Engineer: A tryptophan sits on a helix at one side of the site on our target, a Deinococcus VapC family toxin from a type II toxin-antitoxin system.

The target sequence is: MSVLYLDSSALAKLYLRENEAQRQQVMALADAADEVASSAIAFTEVASAFSRNFHEARLSETQYWEHFNDFEQDWQSVTQIAVAPLVSSRASQLLKAQARLRAMDAIHLASALIVREAQPLLFLSFDDELNGVAQKLMPEAMA

The starting minibinder, 72 residues long, is: MKVEVRAYGYEHRGKIIAFAMIERTDDETGIETYKNFRIVVDAKAESEEELERQIEELRRRALEIGKLLAAR

Predicted starting complex, target first:
Amino acid sequence: MSVLYLDSSALAKLYLRENEAQRQQVMALADAADEVASSAIAFTEVASAFSRNFHEARLSETQYWEHFNDFEQDWQSVTQIAVAPLVSSRASQLLKAQARLRAMDAIHLASALIVREAQPLLFLSFDDELNGVAQKLMPEAMA
Amino acid sequence: MKVEVRAYGYEHRGKIIAFAMIERTDDETGIETYKNFRIVVDAKAESEEELERQIEELRRRALEIGKLLAAR
């Protein structure tokens, strides 16, 4: 059973329509996977991106509600990995080892690493710093 | 595998929204996951009493569906 793990940057590409090539990459990989997963924090991170785009006038009010409703509907199909002690403890270890890693990125990386220990996983993010760390820790899982 | 289902309902901007949260814990790995199931309908109540009844009805429906999904 294969898992595609999306961080918030990858998940947001499906709905904010900022880069069609990246959106198509996410769609193709999601179609091929048995399961799509992310962190429970990704909902709020995607909501933050929508809010930012609305307040910066990149989305009309109508576009905001249409695309956010699409996200909310699809979110029902996403397996959310809880930020429970297993994940937060692993994330704290990653932060100790990686000086430039941000807390939210560490949660995504810890979540992906923990699931990968149990089953095949591909990891997709469009965040360069997160990908740099992920490449070092799970090079075979990089999408 | 430990599974727990909870449901919530509320009114917002002329809609009644209900959702169920399906929480799973894998006994072998300790990994905890969630899935949500959501129903949205137009609120067509003529009184506050009727609105509250419609909200509870939709919440119970979301809970029932959530339990069926959790059983698979």

How do they meet?

Analyst: All structures and binding effects here are computed, not measured. The binder's third strand pairs with a target strand, with backbone hydrogen bonds from binder Glu32 and Tyr34 to target Ala82 and Gln80, respectively. At one end, binder Ile31 lies against target Ile114 and Val115. At the other, binder Arg38 forms a salt bridge with target Glu72. Each step is compared with the working design, the best so far.

Engineer: Do R13P, E32Q and K35Q together make a stronger binder or a weaker one?

Analyst: A weaker one, by prediction. Originally, binder Arg13 grazes target Trp65, Glu32 pairs with the target backbone, and Lys35 rests on target Val78 and Thr79. The variant has no reliable placement, so its contacts cannot tell us which substitution hurts.

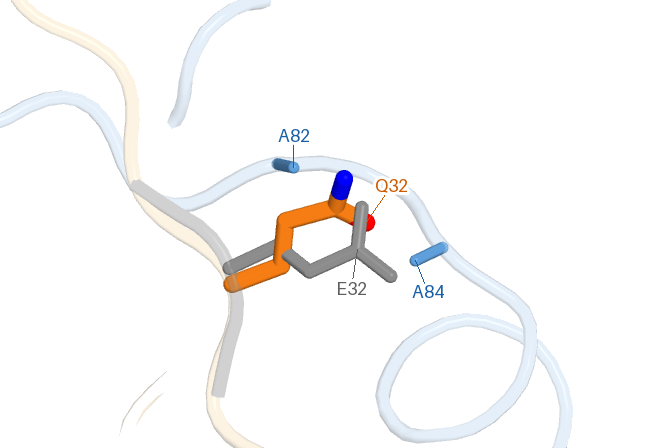
E32Q near target Ala82 and Ala84, with the old side chain gray, the new one orange and target residues blue. These views use one predicted model apiece and draw its polar contacts as dashes; some don't hold up in repeat predictions, and the text doesn't count them.

Engineer: Is R13H with N36T favourable for binding?

Analyst: Yes, it is predicted to be favourable, and both enter the working design. Binder Thr36 keeps asparagine's hydrogen bond to target Gln80, while His13, in a loop, makes no lasting contact. Binder Phe37 gains contact with target Gln76, and Arg38 loses its backbone hydrogen bond there. Threonine's preference for strands may help, but neither substitution is tested alone.

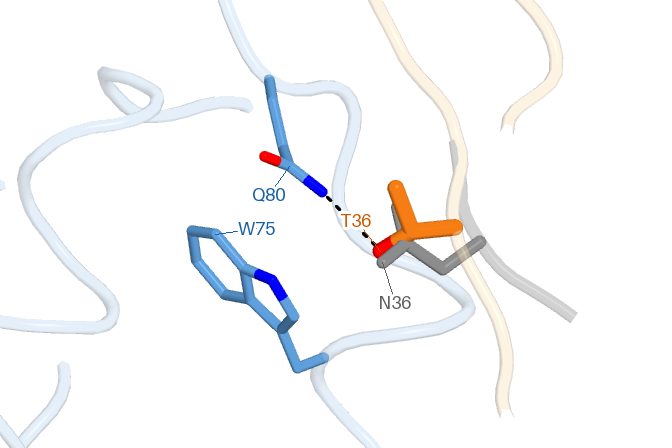
N36T with target Trp75 and Gln80.

Engineer: Tell me what T33I with Y34L does to affinity.

Analyst: It sharply lowers predicted affinity and leaves the binding position uncertain. Binder Thr33 normally touches target Thr79 and Ile81, while Tyr34 covers target Gln80 and Ala82. Both replacements are hydrophobic, which suggests that the middle of the strand needs particular shapes or polar groups more than greasy surface.

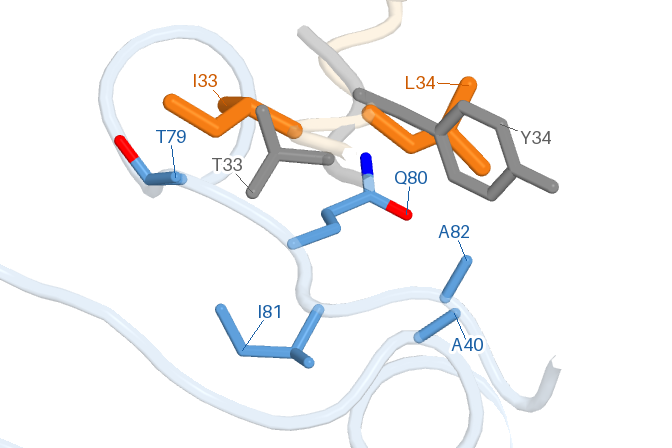
Y34L and T33I laid onto the earlier design's pose, with target Ala40 and Thr79 through Ala82.

Engineer: G30F with K35L: keep or toss?

Analyst: Toss; modelled binding is far worse, with no dependable complex. Binder Gly30 only brushes target Leu86, whereas Lys35 lies along target Ser77, Val78 and Thr79. A ring may crowd the start of the strand, or branched leucine may fit less well than lysine's flexible chain.

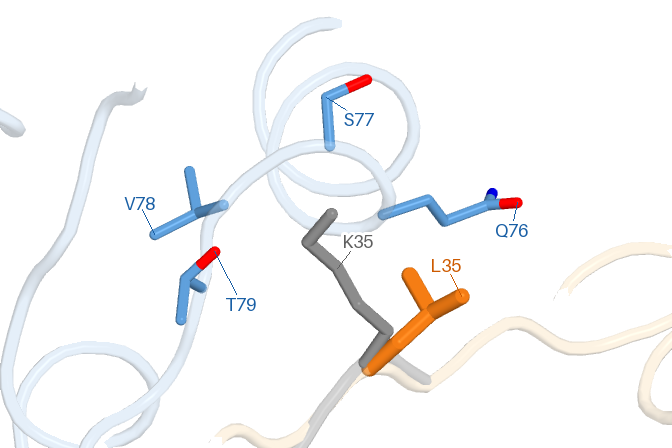
K35L overlaid on the earlier design's pose, beside target Gln76 through Thr79.

Engineer: Does T33E lose or gain affinity?

Analyst: It loses a great deal of predicted affinity. Binder Thr33 sits against target Thr79 and Ile81, and with glutamate the binder cannot be placed with any certainty. A small, strand-favouring side chain probably suits this spot better than a longer, charged one that is costly to shield from water.

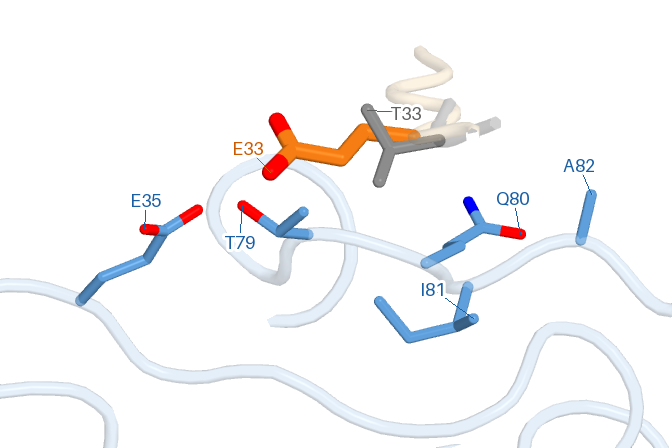
T33E laid onto the earlier design's pose, with target Glu35 and Thr79 through Ala82.

Engineer: Should F19K with I31F bind worse than the working design?

Analyst: No, it is expected to bind better, and both carry forward. Binder Ile31 touches just target Ile114 at this stage, but the larger Phe31 also reaches Ile81, Leu86 and Val87 in that hydrophobic patch. On the binder's second strand, Lys19 makes a salt bridge with target Glu72, where phenylalanine has no stable partner. Binder His12 and His13 also settle against target Trp65, and Glu32 against target Ala82. Both fuller packing and charge pairing could contribute.

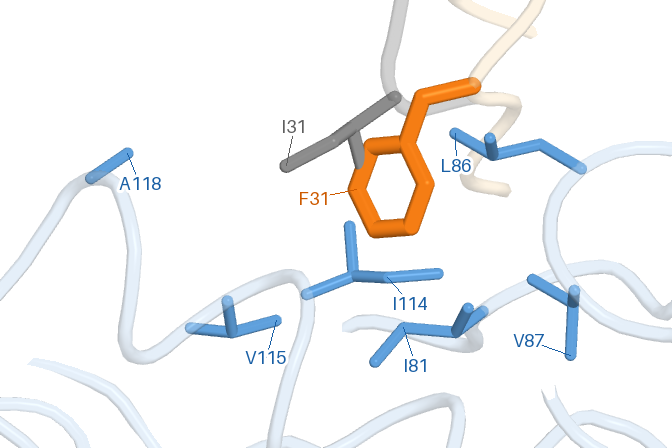
I31F among target Ile81, Leu86, Val87 and Ile114.

Engineer: Is the R38Y variant stronger or weaker?

Analyst: Much weaker in the prediction. Binder Arg38 hydrogen-bonds to target Asn69, lies against Glu72 and Gln76, and has a backbone hydrogen bond with the latter. Tyrosine yields no trustworthy arrangement. Removing a positive charge beside the target's acidic Glu72 is a plausible cause.

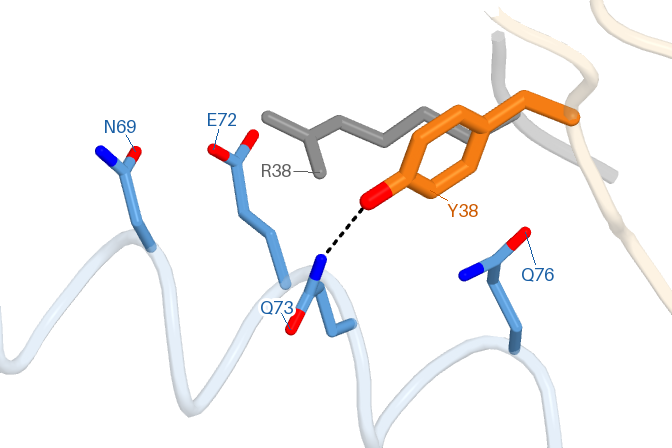
R38Y with target Asn69, Glu72, Gln73 and Gln76.

Engineer: Is combining T29I, E32K and R38P favourable?

Analyst: No, it is computed to be strongly unfavourable, and the binder's position is unresolved. Binder Thr29 scarcely reaches target Leu86, and Glu32 pairs with target Ala82. Proline removes the binder's Arg38 side chain and is generally poor in strands, making it a suspect, though the other substitutions may share the blame.

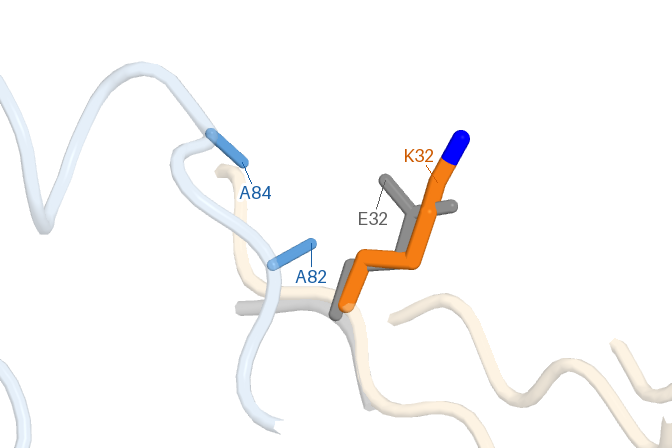
E32K beside target Ala82 and Ala84.

Engineer: What do H12L, T29I and T33N do to affinity?

Analyst: They lower predicted affinity greatly, and no convincing complex emerges. The binder gives up His12 against target Trp65, Thr29 at the fringe of target Leu86, and Thr33 against target Thr79 and Ile81. Asparagine is a poorer strand former than threonine, so this may echo T33E, but its effect is not isolated.

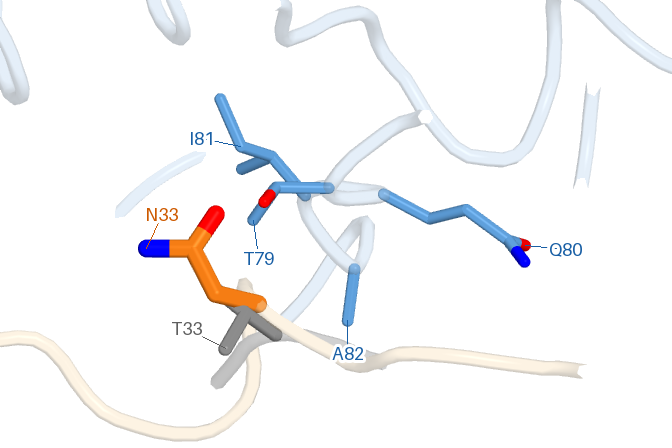
T33N overlaid on the earlier design's pose, with target Thr79 through Ala82.

Engineer: Should Y34Q bind worse than the working design?

Analyst: Yes, it is predicted to be worse. Binder Gln34 keeps the backbone pairing with target Gln80 and even adds a hydrogen bond to it. However, tyrosine's packing on target Ala82 disappears, and binder Thr33 loses target Ile81. The ring's broad surface seems worth more than an extra polar contact.

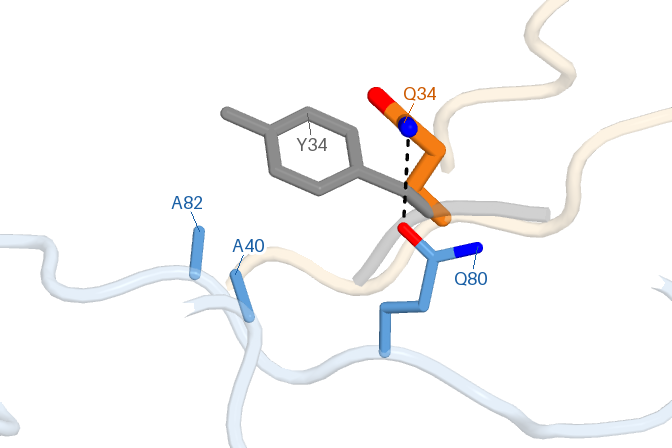
Y34Q with target Ala40, Gln80 and Ala82.

Engineer: Does E32T gain or lose affinity?

Analyst: It gains predicted affinity and joins the working design. Binder Thr32 has the same backbone hydrogen bond and packing with target Ala82 as glutamate, so contacts do not explain the gain. Threonine branches close to the backbone and may steady the extended shape needed for pairing.

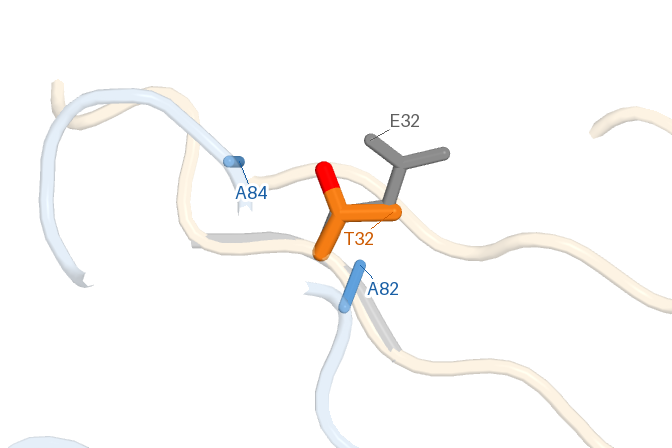
E32T beside target Ala82 and Ala84.

Engineer: H12M, F37H and A43S: keep or toss?

Analyst: Keep all three; computed binding improves. On the binder's first strand, Met12 rests on target Trp65 as histidine does. Binder His37, like phenylalanine, only skims target Gln76, and loop position 43 still has no regular partner. Flexible methionine might fit the tryptophan better, but the contacts single out no cause.

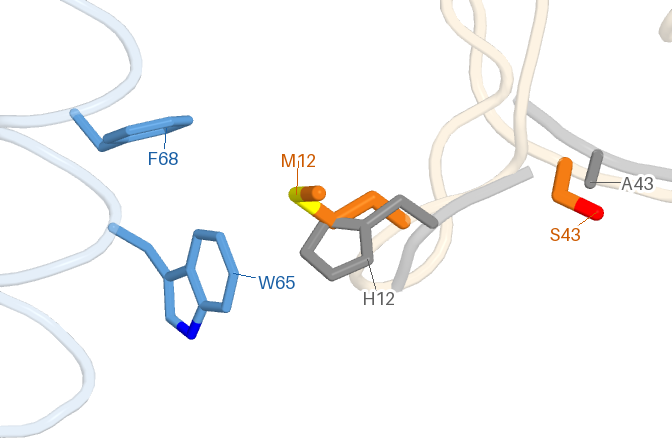
H12M and A43S, with target Trp65 and Phe68.

Engineer: Do M12K, H13R and F31I make a stronger or weaker binder?

Analyst: A far weaker one, as modelled. Binder Lys12 and Arg13 both still touch target Trp65, and Arg13 adds a salt bridge with target Glu61. But binder Ile31 retains only target Ile114, giving up Ile81, Leu86 and Val87. That lost hydrophobic coverage probably outweighs the new charge pair.

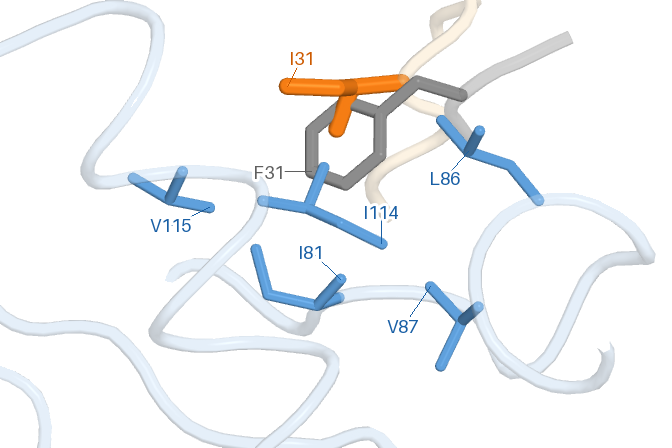
F31I among target Ile81, Leu86, Val87 and Ile114.

Engineer: Is M12Y with K19H a favourable change?

Analyst: No, the prediction is highly unfavourable. Binder Tyr12 stays on target Trp65, but His19 loses lysine's salt bridge with target Glu72. A new hydrogen bond from binder His37 to target Gln76 does not compensate. Histidine is shorter than lysine and mostly neutral, which may explain the loss, although tyrosine could also contribute.

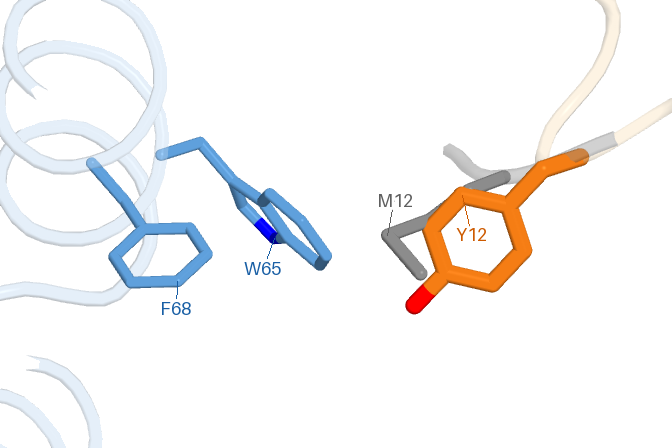
M12Y with target Trp65 and Phe68.

Engineer: Tell me what Y34Q with R38Y does to affinity.

Analyst: It lowers computed affinity. Binder Gln34 again adds a hydrogen bond to target Gln80, while losing target Ala40 and Ala82. This time binder Tyr38 can be placed: it preserves the hydrogen bonds with target Asn69 and Gln76 and adds packing on Gln73, but cannot form the salt bridge with Glu72. Binder His37 also bonds to target Gln76. The additions apparently do not repay the lost packing and charge.

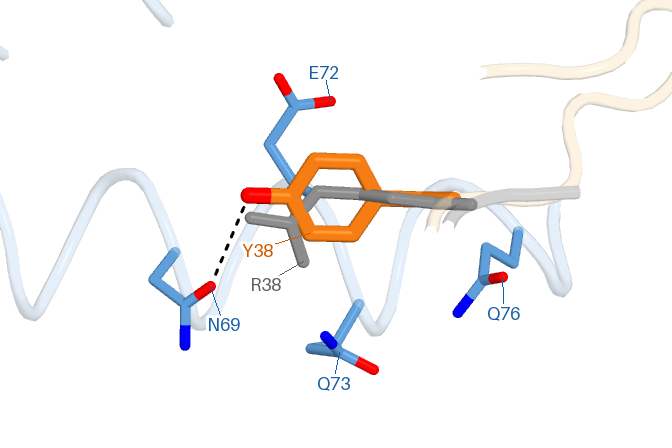
R38Y beside target Asn69, Glu72, Gln73 and Gln76.

Engineer: Should K35A bind worse than the working design?

Analyst: Yes, far worse by prediction, with no well-defined binding position. Binder Lys35 lies across target Val78 and Thr79 without a salt bridge. Its long hydrocarbon stem likely supplies packing that alanine cannot, though a role for its charge remains possible.

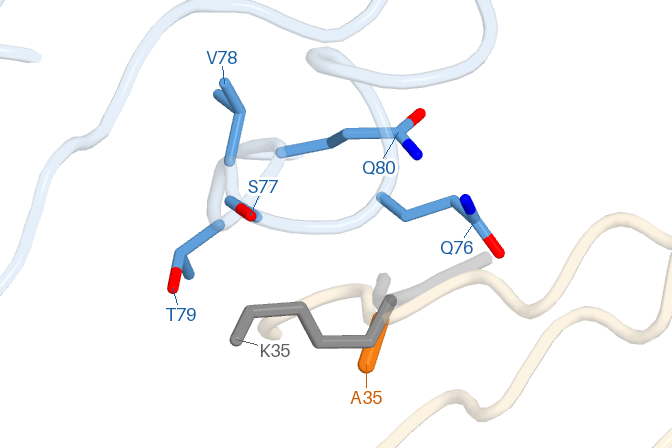
K35A laid onto the earlier design's pose, with target Gln76 through Gln80.

Engineer: Does F31E with Y34L lose or gain affinity?

Analyst: It is expected to lose heavily, and the variant's geometry is uncertain. Glutamate puts a charge where binder Phe31 covers the hydrophobic patch, and leucine replaces the ring lying over target Ala40, Gln80 and Ala82. Either could be damaging.

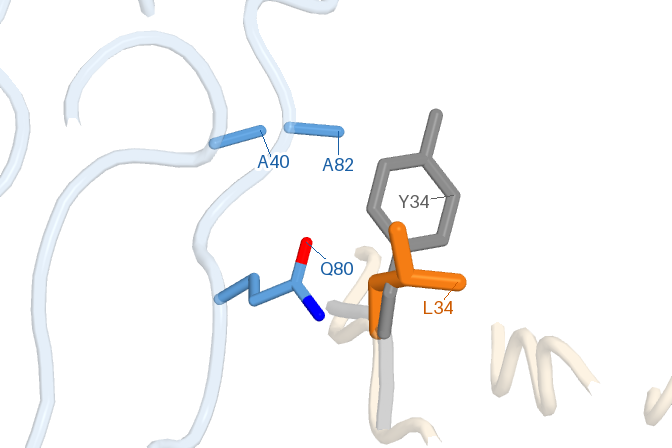
Y34L overlaid on the earlier design's pose, with target Ala40, Gln80 and Ala82.

Engineer: M12W with T29H: keep or toss?

Analyst: Toss; predicted binding worsens. Binder Trp12 still meets target Trp65, and His29 trades threonine's faint touch on target Leu86 for contact with Ala118. Meanwhile binder Phe31 leaves target Ile81, Leu86 and Val87 for Val115 and Ala118. The substitutions may therefore hurt indirectly, by displacing a well-seated ring.

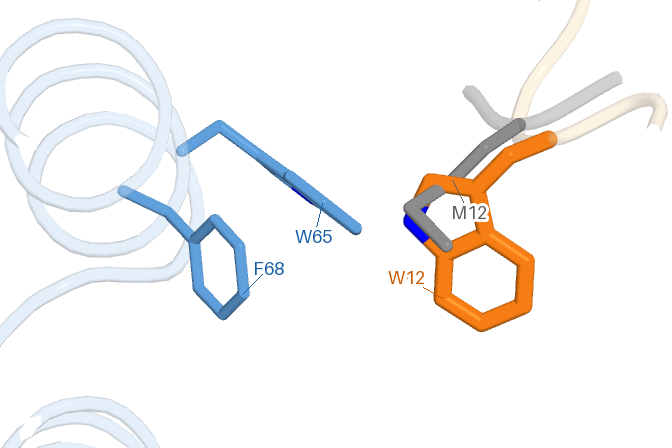
M12W with target Trp65 and Phe68.

Engineer: Which design is best overall?

Analyst: The one carrying H12M, R13H, F19K, I31F, E32T, N36T, F37H and A43S. It is predicted to bind far better than the start, with a confidently modelled interface.

Its sequence is: MKVEVRAYGYEMHGKIIAKAMIERTDDETGFTTYKTHRIVVDSKAESEEELERQIEELRRRALEIGKLLAAR

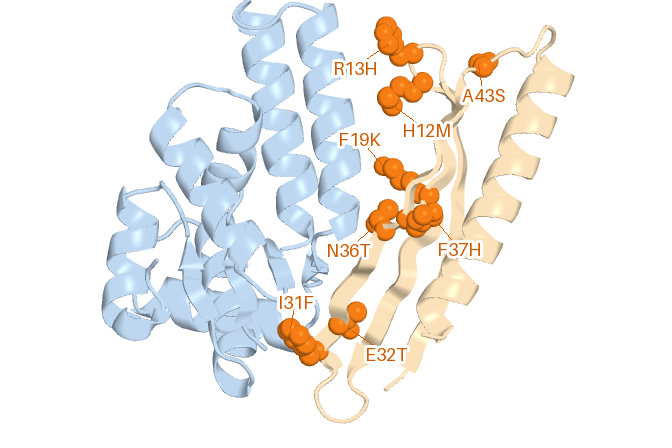
The whole final complex, with the target pale blue, the binder pale orange and side chains that differ from the start as orange spheres.

Engineer: What does this target want from a binder?

Analyst: The predictions favour a strand whose backbone pairs with target Gln80 and Ala82. Along it, they favour binder Phe31 in the patch formed by target Ile81, Leu86, Val87 and Ile114, and the binder's Tyr34 ring over target Ala40, Gln80 and Ala82. Strand-forming threonines suit binder positions 32, 33 and 36, and a long lysine suits 35. Positive binder residues Lys19 and Arg38 pair with target Glu72, while binder Met12 and His13 cover target Trp65, though those last two choices are never tested alone.

On the binder, the predictions argue most directly against glutamate at 33, glutamine at 34, alanine at 35 and tyrosine at 38. Combined substitutions also caution against shrinking or charging position 31, removing the charge at 19, and putting proline in the pairing strand. An added hydrogen bond or salt bridge does not rescue the variants that give up the established packing or the pairing with target Glu72.